# Editing a minibinder against a Clostridiaceae PRD domain-containing protein

The target is a PRD domain-containing protein from Clostridiaceae.

Target sequence: MEIYERLDILKMAGQISENTYEQVLRIIDYFNEEHLLQINEENGAMFITHLCIALRRMEQKEAIAGMEEEIYQEIRENSYYSRSKETLTHMEQLLGSTIPPEEKGYLMMHLCVLFEKTSAN

Starting binder sequence: SEEEEALAELAREIYREAIRKGIPLDDIEPFVAERAARAGESSMSSLYKVLERVLSRYFEEVMEAQ

In silico complex, binder last:
Amino acid sequence: MEIYERLDILKMAGQISENTYEQVLRIIDYFNEEHLLQINEENGAMFITHLCIALRRMEQKEAIAGMEEEIYQEIRENSYYSRSKETLTHMEQLLGSTIPPEEKGYLMMHLCVLFEKTSAN
Amino acid sequence: SEEEEALAELAREIYREAIRKGIPLDDIEPFVAERAARAGESSMSSLYKVLERVLSRYFEEVMEAQ
Repeated sequence: MEIYERLDILKMAGQISENTYEQVLRIIDYFNEEHLLQINEENGAMFITHLCIALRRMEQKEAIAGMEEEIYQEIRENSYYSRSKETLTHMEQLLGSTIPPEEKGYLMMHLCVLFEKTSAN
Repeated sequence: SEEEEALAELAREIYREAIRKGIPLDDIEPFVAERAARAGESSMSSLYKVLERVLSRYFEEVMEAQ
């Protein structure tokens, strides 16, 4: 399965809007262009699925409980923290909106893992 | 490994509970995080692994419903 097929399925199943679908495509292109990182099923299926759910919540103005502080501390200590934080800021620019604090912790976790998986070279 | 088997079992239990209680998709991540913490799985690594297994199951069911 390809990552674009995952997006197609989520949209066709009514799990994400057309707007969210297009936002995720722009984010995938951003990673390819600015990080030379081709998001695929092996490295990014979970990141893309989570991103879809988070963007859906943001579009519907739904809030969630934020991540526990102890896990935030581990994220701050992660080797990819600075790159992930910068990346998240660029994602806000692509989205044209601020990501709520309660979403940032989970997104930071996923970004750190994404960069860990793809930095083997 | 024994640790990964324990995380897989925990993820399966959490997923079954979410379905039984009708937990909406929008609430799944904090639901998983709370349950993992109660089970003693409060590190970033263990939370990610549990959540990965739960979200994979969610997507499989979305796909099957199509």

Every structure and binding effect described here is a computational prediction, not a measurement.

## The loop at position 26 and the two contact helices

With D to S at position 26, the binder likely ranks alongside the starting sequence, which remains our working design. This loop residue gives up a salt bridge to the target's R56 but keeps its backbone hydrogen bond to R57. The charge appears dispensable, perhaps because water competes for exposed salt bridges.

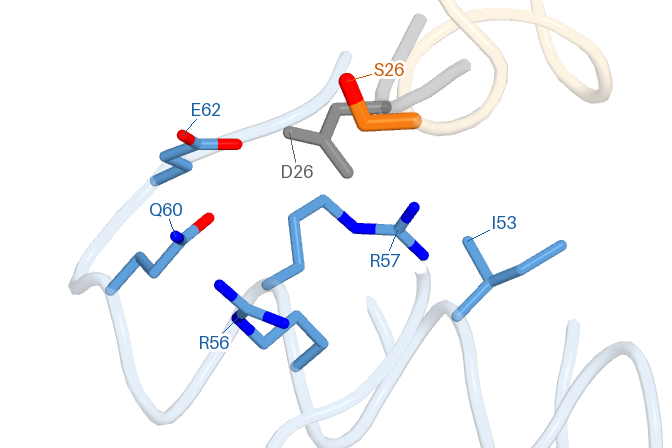
D to S at position 26 near the target's R56 and R57, with the old side chain gray, the new one orange and target residues blue. Each close-up shows one of several predicted models, with close polar atoms joined by dashes; the text goes by what most predictions agree on, which may be fewer bonds.

If E to Q at position 29 and A to I at position 33 are made, both in helix 2, the binder is predicted to bind far worse. Q29 hydrogen-bonds to the target's H50 and H110 but loses glutamate's salt bridge to R57. I33 reaches past the target's Y106 to I71 and M109, while the binder's M44 lets go of E74. The lost charge or the branched side chain could be responsible.

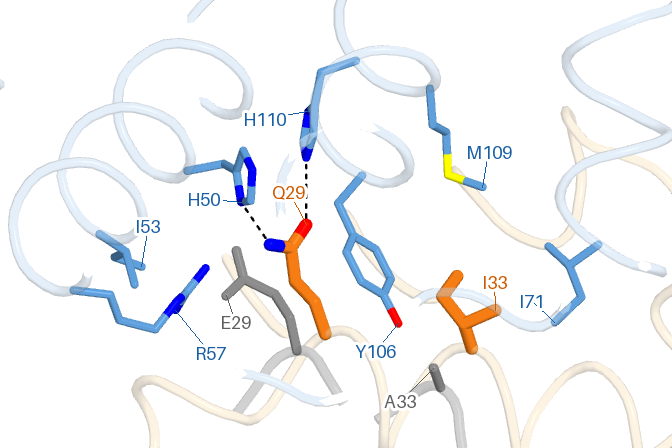
E to Q at position 29 and A to I at position 33, with the target's H50, R57, I71, Y106, M109 and H110.

Next come S to T at position 43 and L to F at position 47: predicted binding holds steady. Either loop residue at 43 only grazes the target's E74. In helix 3, F47 adds the target's I71 and Y106 to leucine's contact with M109. The ring fits without evident benefit, and neither edit is kept.

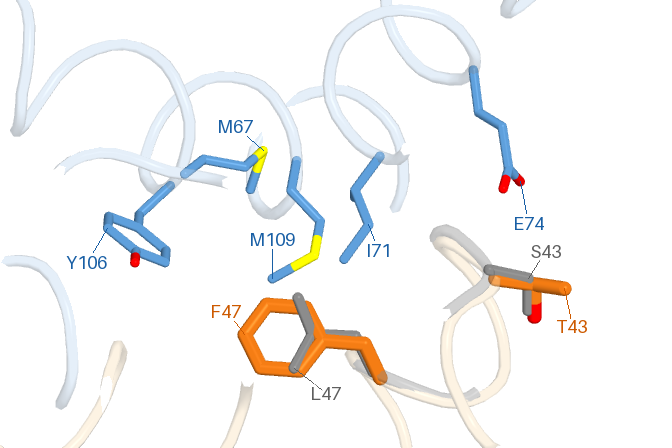
S to T at position 43 and L to F at position 47, with the target's I71, E74, Y106 and M109.

If we introduce L to F at position 25 and F to D at position 59, we expect much looser binding. The loop's F25 meets the target's I53, as leucine does. On helix 3, D59 trades the ring's contacts with the target's M1, R6, I9 and L10 for a salt bridge to R6. Putting a charge in that largely greasy patch is the likelier problem.

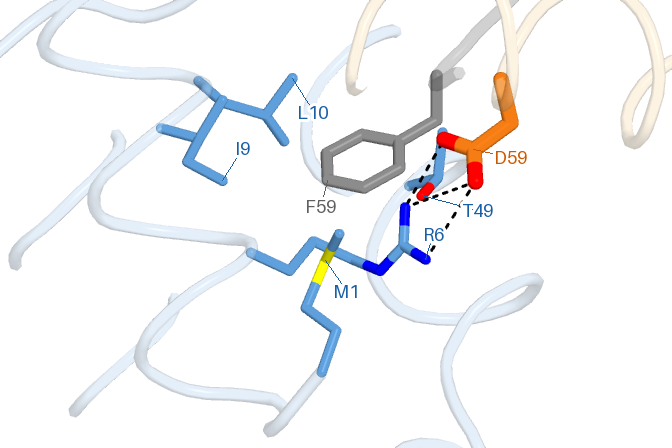
F to D at position 59, with the target's M1, R6, I9 and L10.

The design with D to S at position 26 and V to L at position 62 is predicted to be better able to bind, and becomes the working design. S26 keeps its backbone bond to the target's R57, and L62, late in helix 3, rests against Q15 as valine does. The binder's E29 swaps its R57 salt bridge for a hydrogen bond to the target's H110. Since S26 alone is neutral, L62 probably matters, though its contacts don't show why.

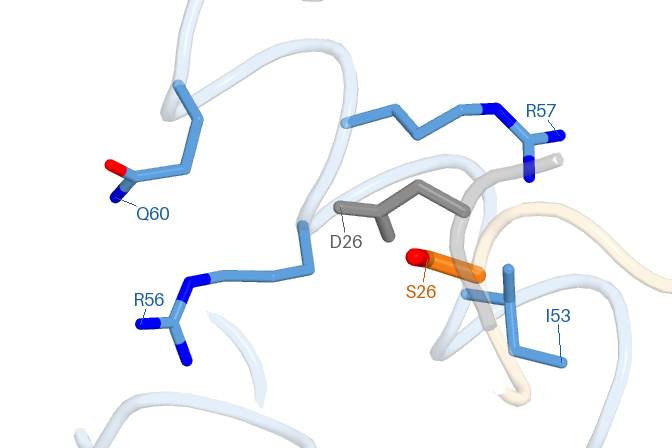
D to S at position 26, with the target's I53, R56 and R57.

## The face around the target's M46, H50 and M109

With A to M at position 33 and E to L at position 52, the binder likely ranks far below the working design. Where alanine only brushes the target's Y106, M33 spreads across I71, Y106 and M109. On helix 3, L52 stays against the target's M46 but cannot form a salt bridge with K117, and the binder's Y48 loses its hydrogen bond to that lysine. Those polar losses may outweigh the added packing.

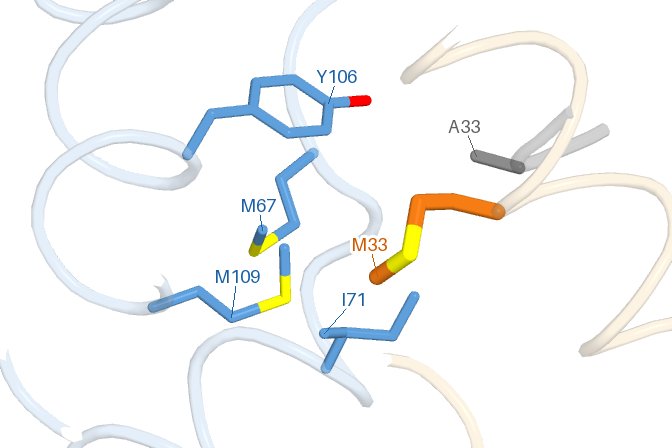
A to M at position 33, with the target's I71, Y106 and M109.

If E to M at position 29 and Y to F at position 48 are made, the binder is expected to bind worse. M29 still touches the target's H50 but has no hydrogen bond to it or to H110. F48, on helix 3, keeps tyrosine's contacts with the target's M46, M109, H110 and V113, minus the hydroxyl's bond to K117. Both edits remove polar links, and either could be costly.

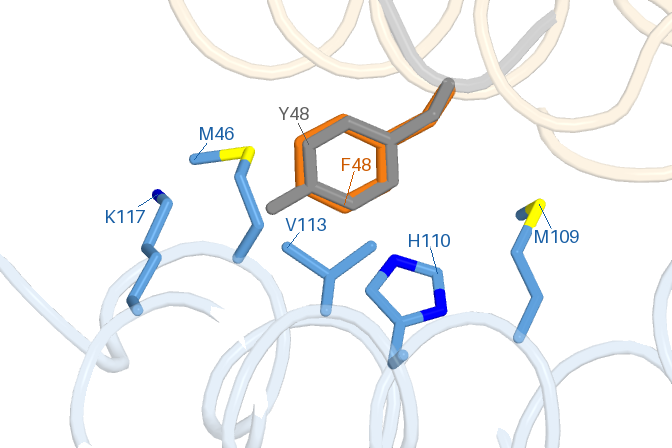
Y to F at position 48, with the target's M46, M109, H110, V113 and K117.

Pair L to Y at position 47 with Y to F at position 48, and predicted binding deteriorates. Y47 adds the target's I71 to the existing M109 contact, while F48 again cannot bond to K117. Two weaker designs now share F48, which suggests the hydroxyl is useful without proving it.

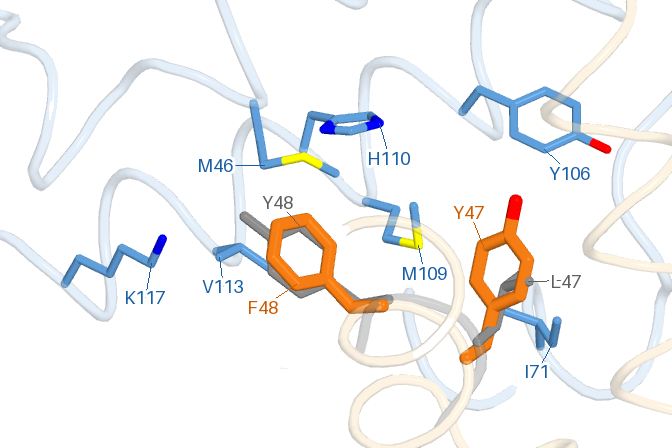
L to Y at position 47 and Y to F at position 48, with the target's I71, M109, H110 and K117.

If we introduce E to M at both positions 29 and 52, the prediction is much looser binding. The methionines stay against the target's H50 and M46, respectively, but the hydrogen bonds to H50 and H110 go, as does the salt bridge to K117. Methionine has roughly glutamate's reach, so the missing carboxylates are a plausible cause.

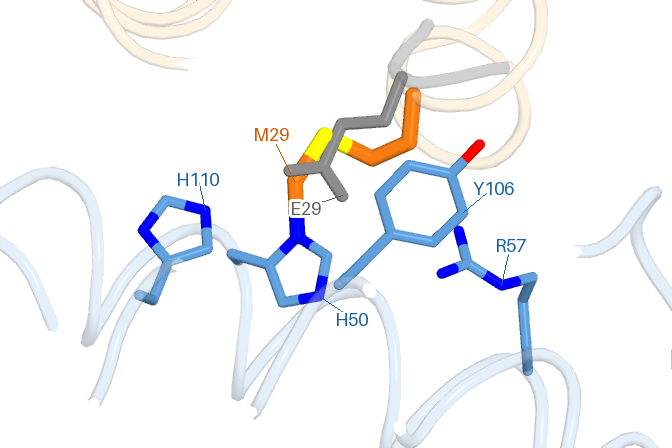
E to M at position 29, with the target's H50, Y106 and H110.

## Along helix 3 and across to helix 2

The design with E to F at position 52 and F to H at position 59 is predicted to be far less able to bind. F52 retains the target's M46 and forfeits the K117 salt bridge. H59 hydrogen-bonds to the target's R6 and still touches M1 and I9, but loses L10. Each edit arguably mismatches its site, putting a greasy ring beside a charge and a polar ring in a greasy patch.

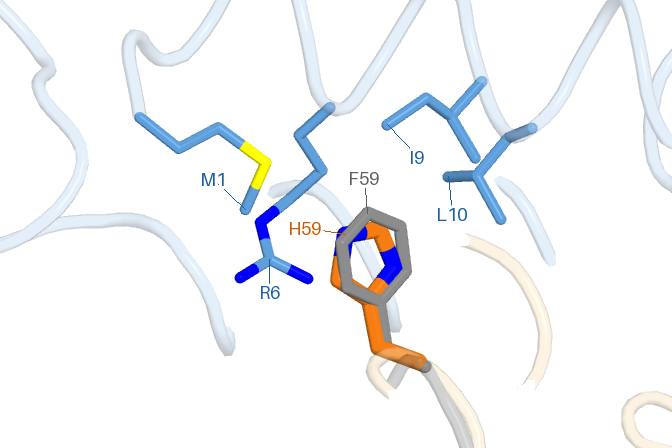
F to H at position 59, with the target's M1, R6, I9 and L10.

With E to Y at position 29, the binder likely ranks below the working design. Y29 lies against the target's H50, Y106 and H110 and keeps a hydrogen bond to H110, but not to H50. This lone edit suggests that a bulky, neutral ring is a poor substitute for a carboxylate between these histidines.

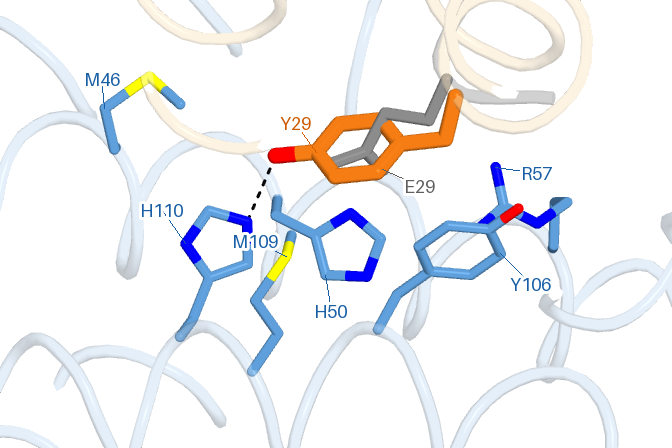
E to Y at position 29, with the target's H50, R57, Y106 and H110.

If S to T at position 43 is made alone, the binder should bind equally well by prediction. Threonine, like serine, only skims the target's E74, so its extra methyl group seems to have little to do. The working design keeps serine.

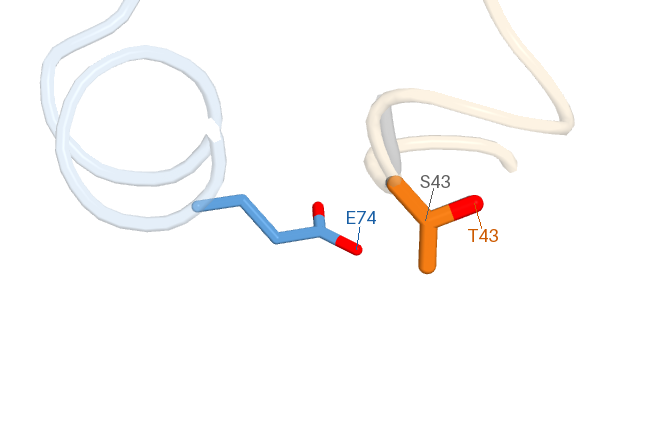
S to T at position 43, with the target's E74.

Now take M to F at position 44 and E to M at position 52: computed binding deteriorates. F44, early in helix 3, preserves methionine's contacts with the target's E74, I75 and M109 and adds V113. Meanwhile, the target's K117 loses its bonds to both binder positions 48 and 52. Every design replacing E52 has fared worse, though always with a second edit.

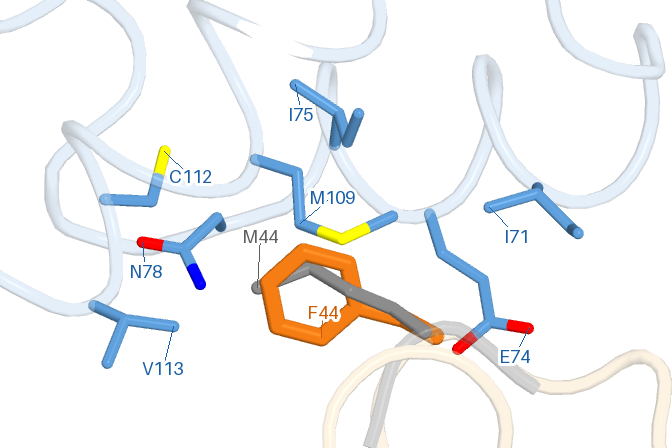
M to F at position 44, with the target's E74, I75, M109 and V113.

If we introduce L to A at position 47, we expect looser binding. Alanine falls short of the target's M109 and only grazes I71, and the binder's Y48 loses its bond to K117. Given that phenylalanine is tolerated here, the position probably needs some hydrophobic bulk.

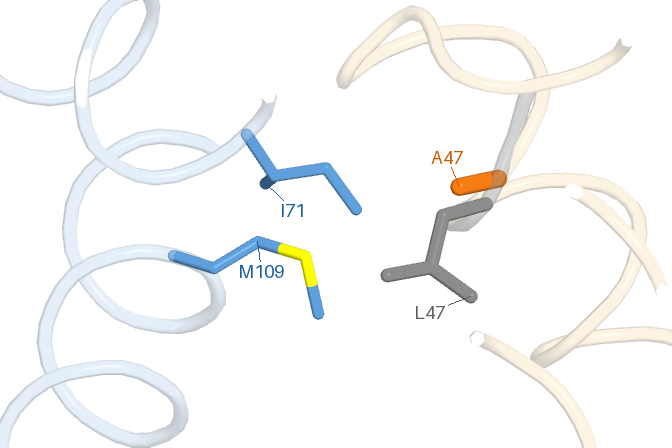
L to A at position 47, with the target's I71 and M109.

The design with F to L at position 59 and Q to E at position 66 is predicted to be less able to bind. L59 holds on to the target's L10 but no longer reaches M1, R6 or I9. At the binder's tip, E66 keeps the target's M12 and loses A13. Leucine may be too small to cover the patch, although E66 could share the blame.

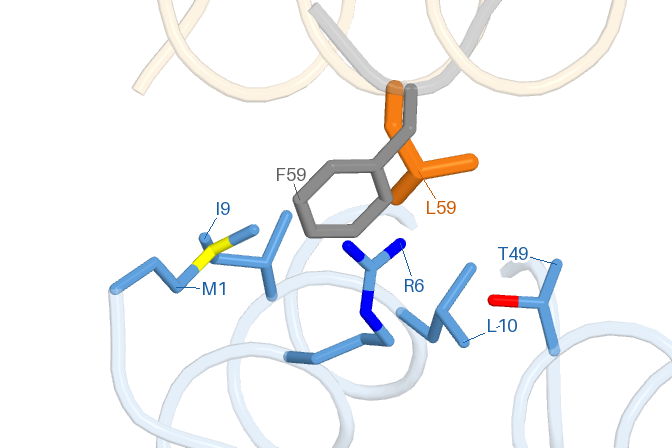
F to L at position 59, with the target's M1, R6, I9 and L10.

## Beside the target's Y106 and H50

With A to L at position 33, the binder likely ranks above the working design, and the edit is carried forward. L33 sits against the target's Y106 and M109, and the binder's P30 settles against I64, A65 and Y106. Better filling of this hydrophobic surface seems to outweigh the contacts lost between the binder's M44 and the target's E74, and between L47 and M109. Isoleucine and methionine also reach I71, but their partner edits prevent a clean comparison.

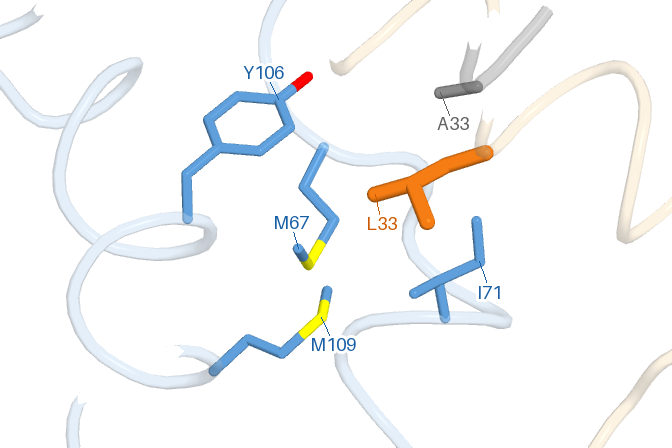
A to L at position 33, with the target's I71, Y106 and M109.

If E to P at position 29 is made, the binder is predicted to bind far worse. Proline touches the target's H50 and Y106 but cannot hydrogen-bond to H50 or H110. The binder's L33 also slips off M109, and Y48 loses a hydrogen bond to H110. Besides removing the carboxylate, proline may distort helix 2.

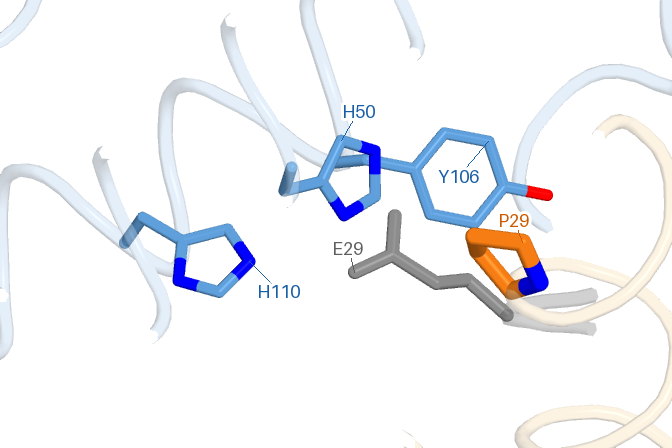
E to P at position 29, with the target's H50, Y106 and H110.

For L to S at position 55, predicted binding improves, and this becomes the working design. S55, in helix 3, keeps leucine's contact with the target's M46 and adds a hydrogen bond to H50. The binder's E29 releases H50 and regains its salt bridge to R57, while Y48 and L51 close onto the target's M46. A small hydroxyl seems to satisfy the histidine, freeing the glutamate for the arginine.

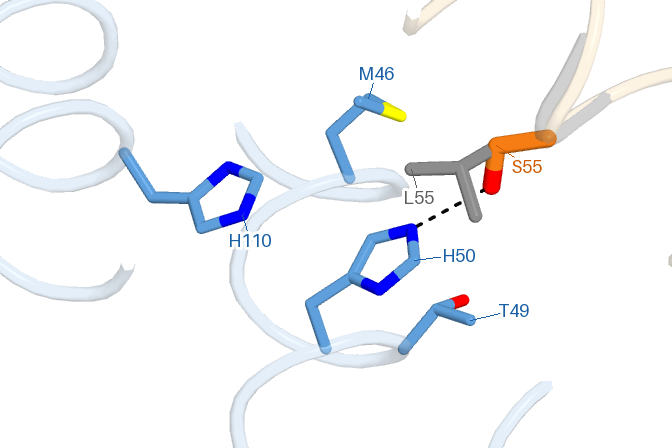
L to S at position 55, with the target's M46, T49, H50 and H110.

## The whole interface

The best design carries D to S at position 26, A to L at position 33, L to S at position 55 and V to L at position 62. It is predicted to bind far better than the starting sequence, with a confidently modelled interface.

Final binder sequence: SEEEEALAELAREIYREAIRKGIPLSDIEPFVLERAARAGESSMSSLYKVLERVSSRYFEELMEAQ

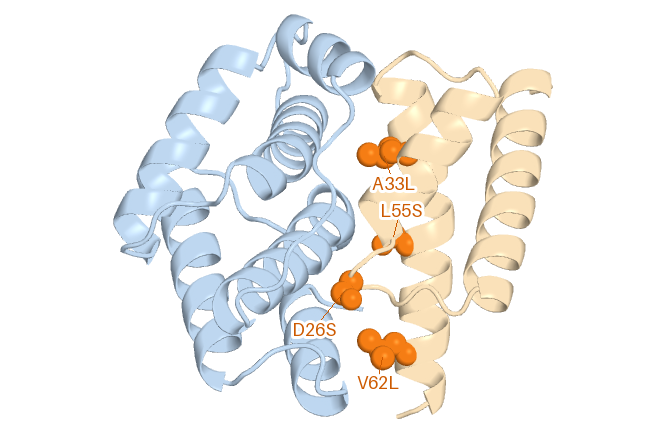
The final complex, with the target pale blue, the binder pale orange and side chains that differ from the start as orange spheres.

The predictions favor a binder that covers this target's greasy patches while giving its polar residues partners. On the hydrophobic side, that means L33 against the target's Y106 and M109, a sizeable nonpolar residue at position 47 near I71, and F59 across M1, R6, I9 and L10. Leucine also appears preferable to valine at position 62, beside the target's Q15.

On the polar side, they favor E29 between the target's R57 and H110, and S55 bonded to H50. E52 paired with the target's K117, and Y48 with its ring against M109 and V113 and its hydroxyl at H110, also look worth keeping, though that evidence comes from paired edits, as it does for F59. Positions 26 and 43 tolerate the small polar swaps tried.

The predictions argue against neutral residues at position 29, especially proline, greasy ones at 52, alanine at 47, and smaller or more polar ones at 59. Extra contact alone is not enough: the side chain's chemistry has to suit the surface it meets.